# Nanobody mutations against a gp53-like domain

The target is a gp53-like domain-containing protein from Pseudomonas fluorescens.

Target sequence: MAANGWRLDKATGLLEQWGSGFCGAESTSAAIDFPTPFAEVYNCFGNKVTPNNQDNDGNASGALAISATQYQLFNDSFTFGATIHWRALGKAPGY

Starting nanobody, numbered sequentially along the chain: EVQLVESGGGLVQAGGSLRLSCVASGITISSNSLAWYRQPPGNERDWVATIRDDVTLYADSVKGRFTVSRDNAKNTLYLQMNSLEPEDTATYYCWDINNNIWGQGTLVTVSS

Computed backbone of the complex, before any changes:
């Protein structure tokens, strides 16, 4: 299964999507397309992947949906860029 | 070389049907997320459908009329278009989302 992906619960129309991306220190990424459009995004969340399995700061990082079709990554670490793992939940188109 | 090649477009009367093909080479598409987009003349590309494994999502404007399928043995994505309408006139593109590769497109013209 590919690193970026999605799945649909056909009974409810719940669409889950996931992925990862790099976000530089003190940065917000450009708008990035979800693998497939949502009709409505309920929640978008992300977390920093800690290098060498260590948490090395408490600065804010994550992901936010900016529309039904796009998200951004953010990372407020003063010193380090980070890989952000993200997940989004919402309503699938046509459900 | 890695590429996607669409075919099967042409001129069709309203109410007719067409089947588009997207043949992949240089990559295996069997486990990828794939999409169909279309670009009407003078407009931006519109999402048509996305498929992953055996699950497909459709834009409201095509749901019930268009069907996506995949033949993994032929490394080919299909779009069956039924009950075509003049507003379906567009260049149709396939997109391998995982590899971020687009085809060159195939033109579908639906006349009244």
């Amino acid at each position: 299964m590919a690193a970026n992906g999605w799945r649909l619960d056909k009974a409810t129309g719940l669409l889950e999507q996931w992925g990862s991306g790099f976000c530089g220190a003190e940065s917000t990424s450009a708008a990035i397309d979800f693998p497939t459009p949502f009709a409505e995004v309920y929640n978008c969340f992300g977390n920093k992947v800690t290098p060498n399995n260590q948490d090395n700061d408490g600065n804010a990082s994550g992901a936010l949906a900016i529309s039904a079709t796009q998200y951004q990554l953010f990372n407020d670490s003063f010193t380090f860029g980070a890989t952000i793992h993200w997940r989004a939940l919402g309503k699938a188109p046509g459900y | 070389e890695v590429q996607l090649v669409e075919s099967g477009g042409g001129l069709v009367q309203a109410g007719g049907s067409l089947r588009l093909s997207c043949v992949a080479s240089g990559i295996t598409i069997s486990s990828n997320s794939l999409a169909w987009y279309r670009q009407p003349p003078g407009n931006e590309r519109d999402w048509v459908a996305t498929i992953r494994d055996d699950v497909t999502l459709y834009a409201d404007s095509v749901k019930g009329r268009f069907t996506v399928s995949r033949d993994n043995a032929k490394n080919t994505l299909y779009l069956q278009m039924n009950s075509l309408e003049p507003e379906d006139t567009a260049t149709y593109y396939c997109w391998d989302i995982n590899n971020n590769i687009w085809g060159q497109g195939t033109l579908v013209t639906v006349s009244s």

All structures and binding outcomes here are computational predictions, and none has been measured.

## CDR1 and CDR3 near target W6 and P35

Problem 1. In the starting design, the first parent, S33 of CDR1 hydrogen-bonds to target W6. What does S33R do?

Solution. The variant ranks far lower, and the model cannot place it reliably on the target. Arginine is much longer than serine and carries a charge, so it probably cannot reproduce that short-range bond.

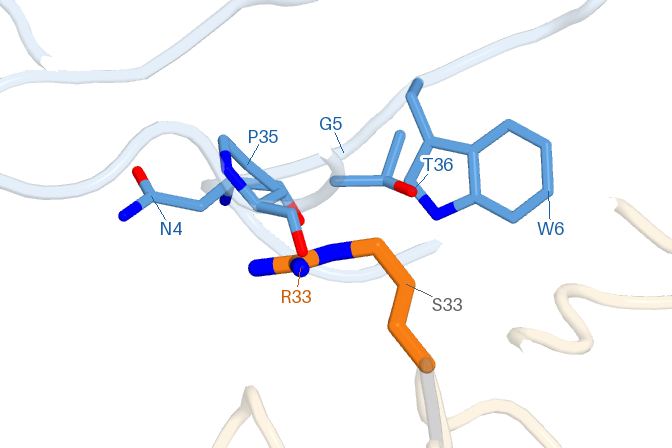
S33R overlaid on the parent's pose near target W6, P35 and T36, with the old side chain gray, the new one orange and target residues blue. Throughout, dashed lines are the polar contacts of just the one model drawn; the text counts only contacts that most of the models share.

Problem 2. Besides the bond from S33, the parent has I97 against target P35 and N98 grazing target A2 and N4. How does S33I/I97V/N98D compare?

Solution. It ranks lower. I33 lies against target G5 and W6, V97 keeps the P35 contact, and D98 meets A2. Losing the serine's hydrogen bond may be the cost, although this step cannot separate the three mutations.

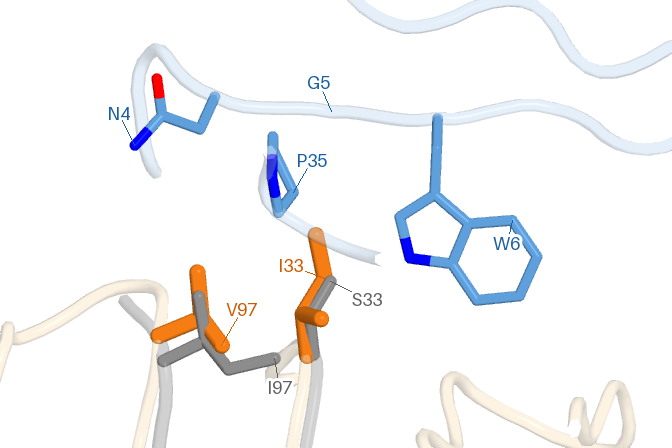
S33I and I97V beside target N4, G5, W6 and P35.

## CDR2 and the patch around target W6 and L8

Problem 3. Binder R52 rests on target W6 and hydrogen-bonds to its backbone. V55 touches target W6, L8 and K10, while L57 touches W6, L8, L15 and T36. What follows from R52T/V55I/L57M?

Solution. The ranking falls a long way, and no dependable complex emerges. Threonine is probably too short to make the arginine's bond, but the two reshaped hydrophobic side chains could also be responsible.

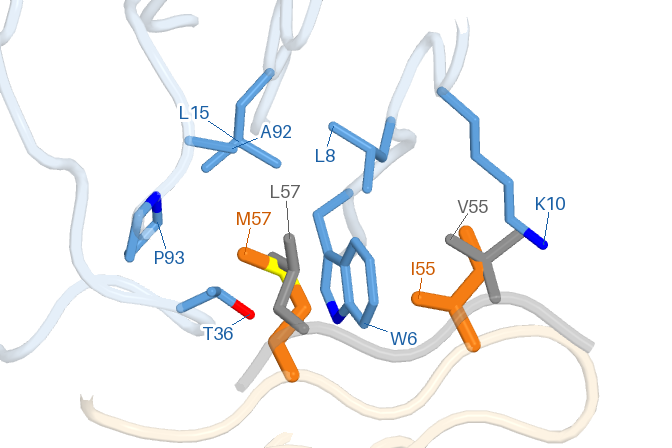
V55I and L57M among target W6, L8, K10, L15 and T36.

Problem 4. R52M alone replaces the arginine that contacts both target W6 and its backbone. Where does it rank?

Solution. It ranks lower, with an uncertain binding position. Methionine keeps a long, flexible chain but has no side-chain hydrogen-bond donor, which suggests that the parent's arrangement relies on that bond.

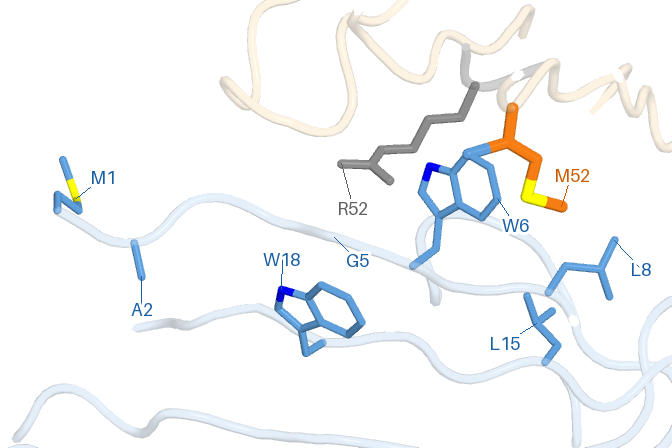
R52M with target G5, W6, L8 and L15 nearby.

Problem 5. Binder L57 sits among target W6, L8, L15 and T36. How does L57F fare?

Solution. This step ranks far lower and yields no trustworthy pose. Phenylalanine is also hydrophobic, but its rigid ring may not fit the leucine's space while the rest of the parent stays as it is.

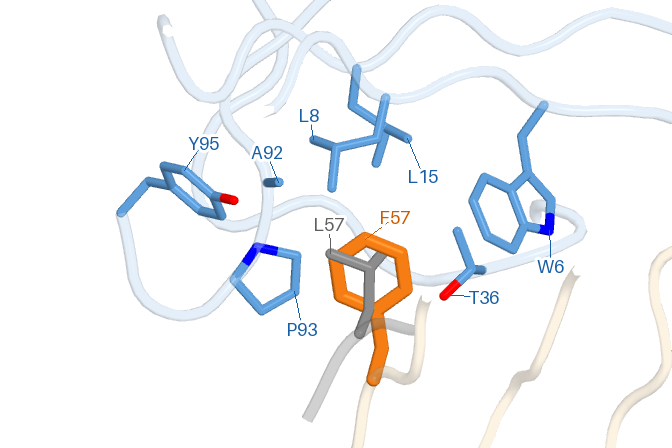
L57F near target W6, L8, L15, T36 and Y95.

Problem 6. S33N/D53G/L57F alters the serine bonded to target W6, an aspartate with no lasting target contact, and the leucine beside target L8 and L15. What is the result?

Solution. Far lower is the predicted ranking, and the docking is unresolved. L57F alone is enough for such a drop, so little can be learned about the other two mutations beyond their failure to offset it.

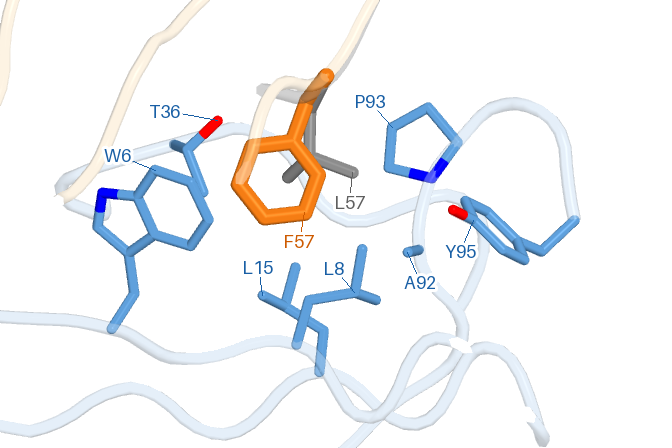
L57F overlaid on the parent's pose among target W6, L8, L15 and T36.

## The binder's rim around target W6 and K10

Problem 7. Binder S33 offers its hydroxyl to target W6. What happens with S33I by itself?

Solution. It ranks far lower, without a settled pose. Isoleucine cannot make the serine's hydrogen bond, which seems to matter in this parent. The same mutation costs less in step 2, so its effect apparently depends on the residues that accompany it.

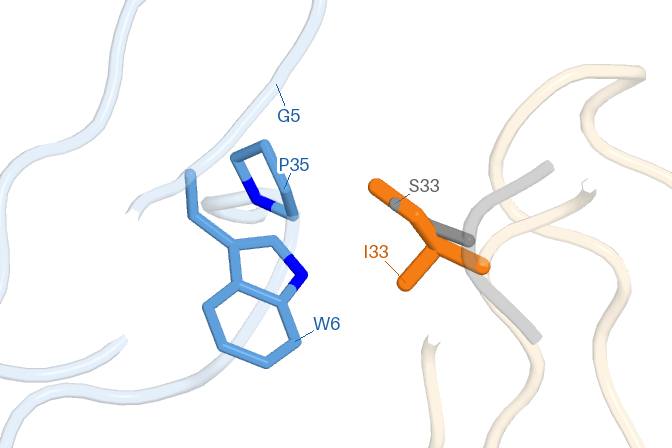
S33I next to target G5, W6 and P35.

Problem 8. Binder V55 touches target W6, L8 and K10. What does one extra carbon, in V55I, do?

Solution. The variant drops far below the parent, and its placement is unreliable. Both residues are branched and hydrophobic, so a tight fit is a plausible explanation. This mutation could account for the result of step 3 by itself.

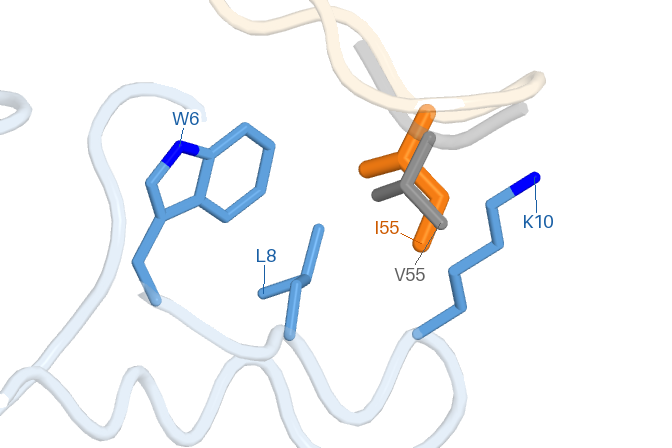
V55I beside target W6, L8 and K10.

Problem 9. Binder D54 only brushes target K10. How does D54N compare?

Solution. It ranks far lower and has no well-defined pose. So faint a contact does not explain the loss. The negative charge might attract the lysine from a distance or help shape the loop.

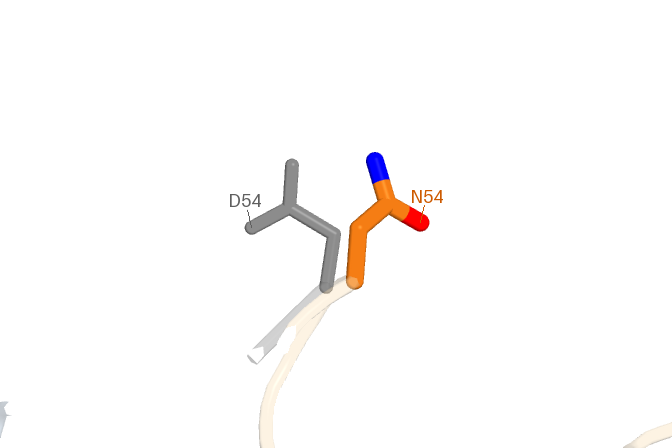
D54N, with no target residue close enough to be drawn.

## CDR2 between target W6, T36 and P93

Problem 10. Binder T50 touches target W6 and T36 and hydrogen-bonds to T36. I51 grazes W6, and R52 bonds to the W6 backbone. What comes of T50N/I51L/R52W?

Solution. The combination ranks far lower, and the model finds no convincing complex. Two hydrogen-bonding residues change together and a bulky indole arrives, so either lost bonds or crowding could be involved.

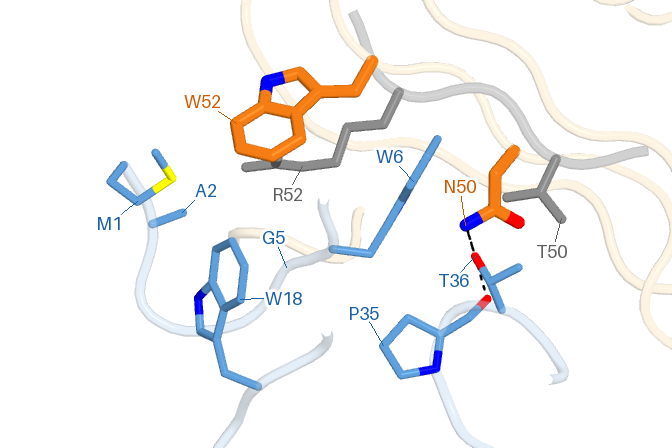
T50N and R52W near target W6, P35 and T36.

Problem 11. L57W puts the largest aromatic side chain where leucine meets target W6, L8, L15 and T36. How does it rank?

Solution. It ranks far lower, with its position on the target in doubt. Together with L57F, this suggests that the parent's pose leaves little room for a ring here.

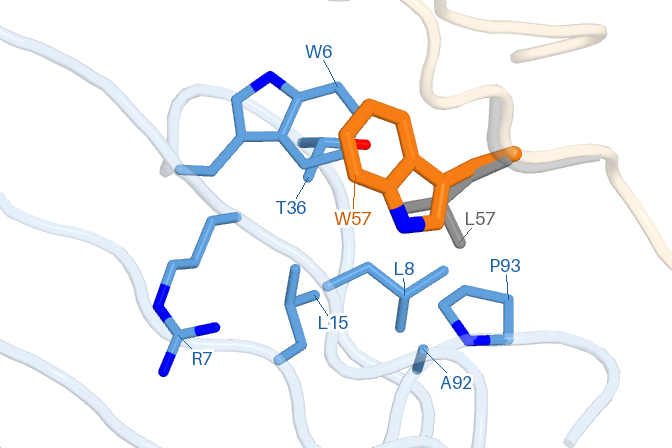
L57W overlaid on the parent's pose near target W6, L8, L15 and T36.

Problem 12. R52F/L57F/N99S changes the arginine on target W6, the leucine on target W6, L8, L15 and T36, and a CDR3 asparagine with no regular target contact. What is the outcome?

Solution. The variant ranks lower, and its pose shifts. F52 lies against target W6, P35 and T36, F57 meets T36, A92 and P93, and S99 makes no lasting contact. Binder T50 and V55 leave W6, while binder D53 reaches it and binder W95 reaches target P35. Replacing R52 may let the ring at 57 settle elsewhere, though the exchange of contacts is a net loss.

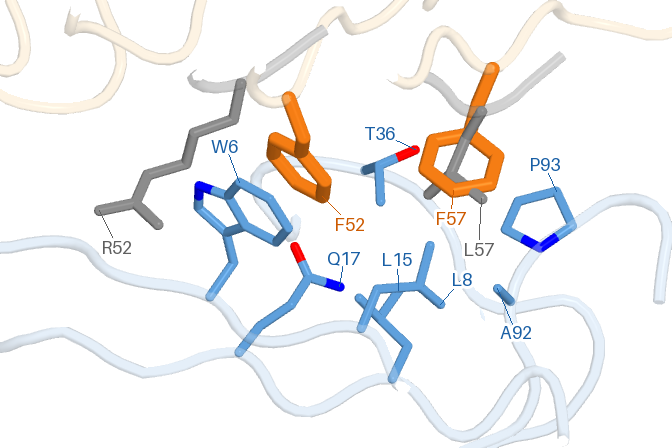
R52F and L57F among target W6, L8, T36, A92 and P93.

Problem 13. Binder I51 has only a glancing contact with target W6. What does its isomer do in I51L?

Solution. The ranking is far lower, and no reliable pose appears. The contacts offer no explanation. This position usually faces the nanobody's core, so different branching may disturb CDR2 from behind.

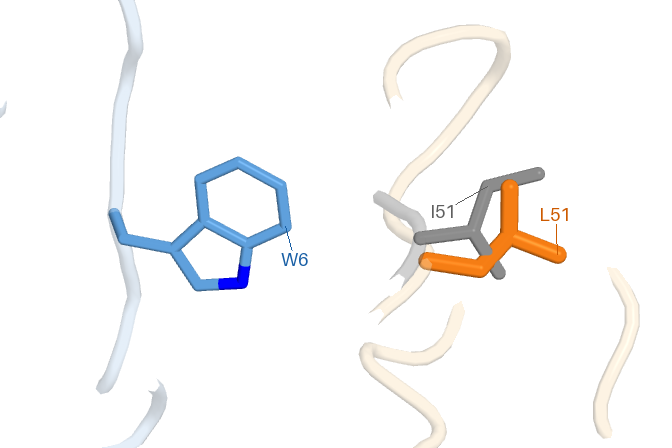
I51L with target W6.

Problem 14. Binder I51 skims target W6, Y58 skims target P93, and L57 fills the patch beside target L8 and L15. How does I51P/L57I/Y58Q fare?

Solution. It lands far below the parent, with no dependable docking. Proline removes a backbone hydrogen-bond donor and could distort the strand, but none of these mutations is tested separately.

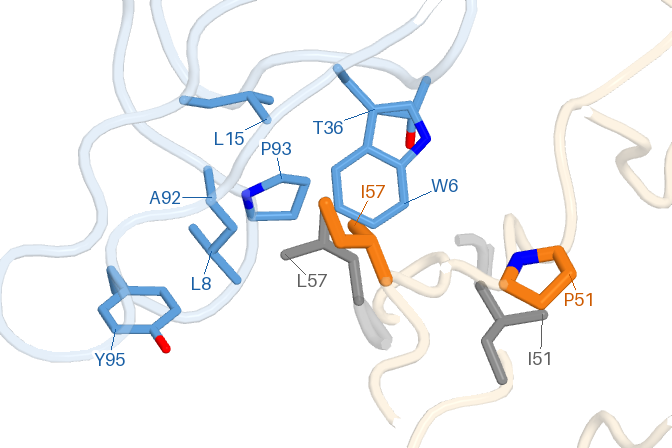
I51P and L57I near target W6, L8, L15 and P93.

Problem 15. Binder R52, V55 and L57 all touch target W6, and the last two also touch L8. What follows from R52K/V55S/L57G?

Solution. This step ranks far lower and leaves the pose undetermined. Lysine preserves the charge, but serine and glycine remove much of the hydrophobic surface covering W6 and L8, a likely contributor to the loss.

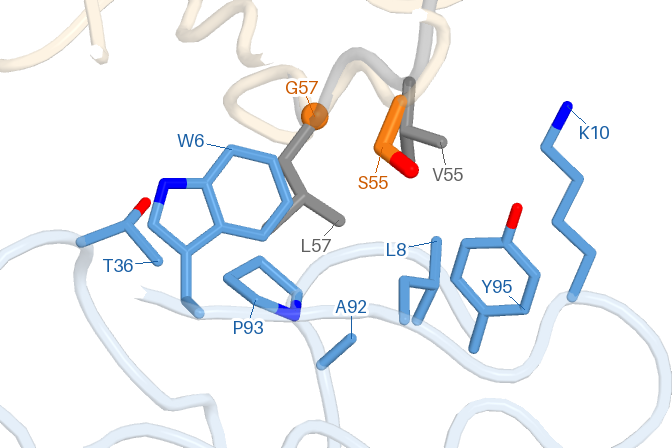
V55S and L57G overlaid on the parent's pose near target W6, L8 and K10.

Problem 16. R52M/L57F/I97V changes the arginine bonded to the target W6 backbone, the leucine on target W6, L8, L15 and T36, and the isoleucine on target P35. Where does it rank?

Solution. It ranks far higher and becomes the new parent. M52 spans target W6, P35 and T36, F57 contacts L8, T36, A92 and Y95, and V97 stays on P35. Binder D53 now touches target W6, the backbone of binder T56 hydrogen-bonds to target Y95, and binder W95 meets target D33. In exchange, binder S33 loses its bond to W6, T50 leaves W6, and V55 leaves L8.

R52M and L57F each rank lower alone, so the gain depends on the combination. Flexible methionine may allow an arrangement that accommodates the ring at 57, perhaps more easily than the phenylalanine at 52 in step 12. The share due to I97V is unknown.

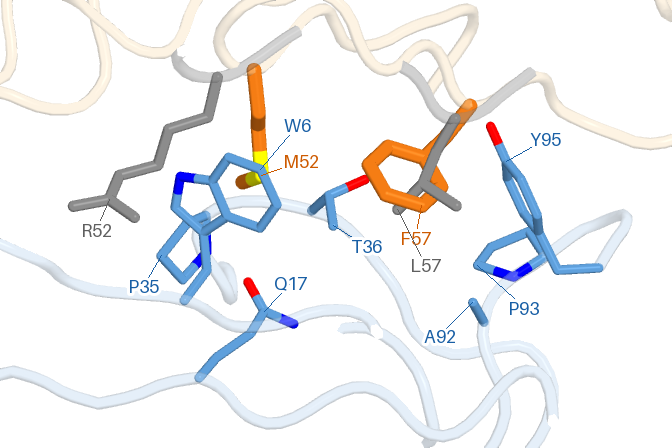
R52M and L57F among target W6, P35, T36, A92, P93 and Y95.

## CDR3 and CDR1 near target N4 and P35

Problem 17. In the parent carrying R52M/L57F/I97V, binder N98 has no persistent target contact. What does N98D do?

Solution. The ranking is about the same, and the parent is kept. D98 also makes no lasting contact, so the added charge probably has little to interact with.

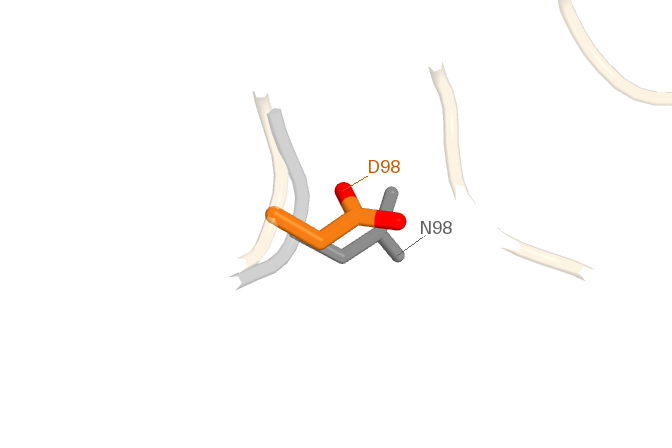
N98D, with no target residue near enough to be shown.

Problem 18. In this parent, binder S33 only grazes target W6. How does S33I compare?

Solution. It ranks higher and is carried forward. I33 nestles against target N4, W6 and P35. In step 7 this mutation removes a hydrogen bond, but here that bond is already gone, so the added hydrophobic contact probably comes at little cost.

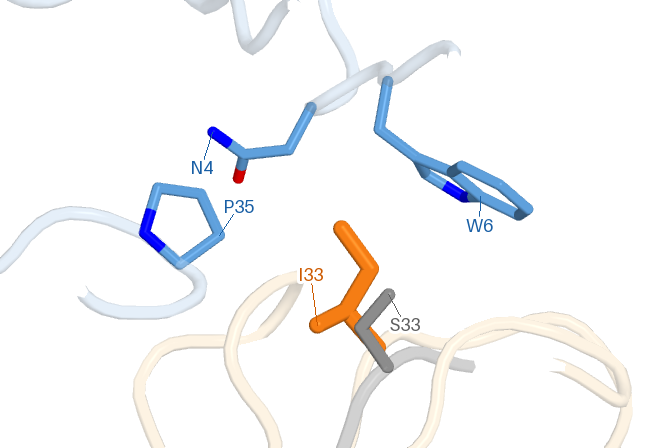
S33I beside target N4, W6 and P35.

## The complete interface

The best design carries S33I/R52M/L57F/I97V. It ranks far higher than the start, and its interface is predicted with confidence.

Final sequence: EVQLVESGGGLVQAGGSLRLSCVASGITISSNILAWYRQPPGNERDWVATIMDDVTFYADSVKGRFTVSRDNAKNTLYLQMNSLEPEDTATYYCWDVNNNIWGQGTLVTVSS

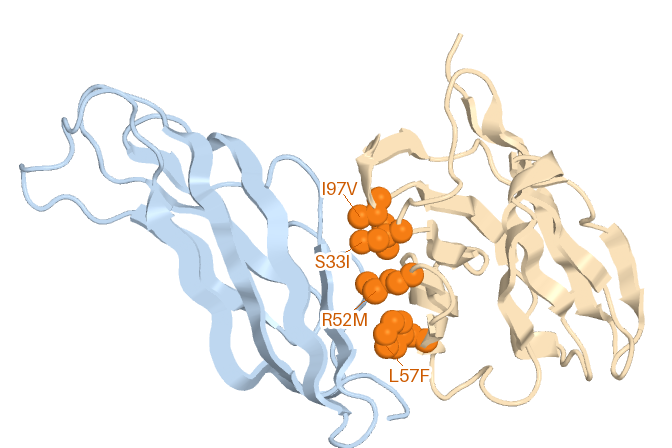
The whole final complex, with the target pale blue, the binder pale orange and the side chains that differ from the start as orange spheres.

The predictions favor a largely hydrophobic cover over target W6, P35 and T36, extending to L8, A92, P93 and Y95. On the binder, that means flexible methionine at 52 together with phenylalanine at 57, plus a small branched residue such as valine at 97. Isoleucine at 33 is favored once the serine's hydrogen bond is gone. Binder D53 and V55 also touch target W6, binder W47 lies against target P37 and P93, and binder W95 meets target D33.

Polar contacts complete the modelled interface. Binder T50 hydrogen-bonds to target T36, the T56 backbone to target Y95, and binder K63 to the backbone of target G94. Binder R45 forms a salt bridge with target D33.

The predictions argue against arginine at 33, tryptophan at 57, and even the conservative mutations I51L, D54N and V55I, although these are tested only in the starting design. They also disfavor introducing M52 or F57 alone into that design, so these two positions are best varied together.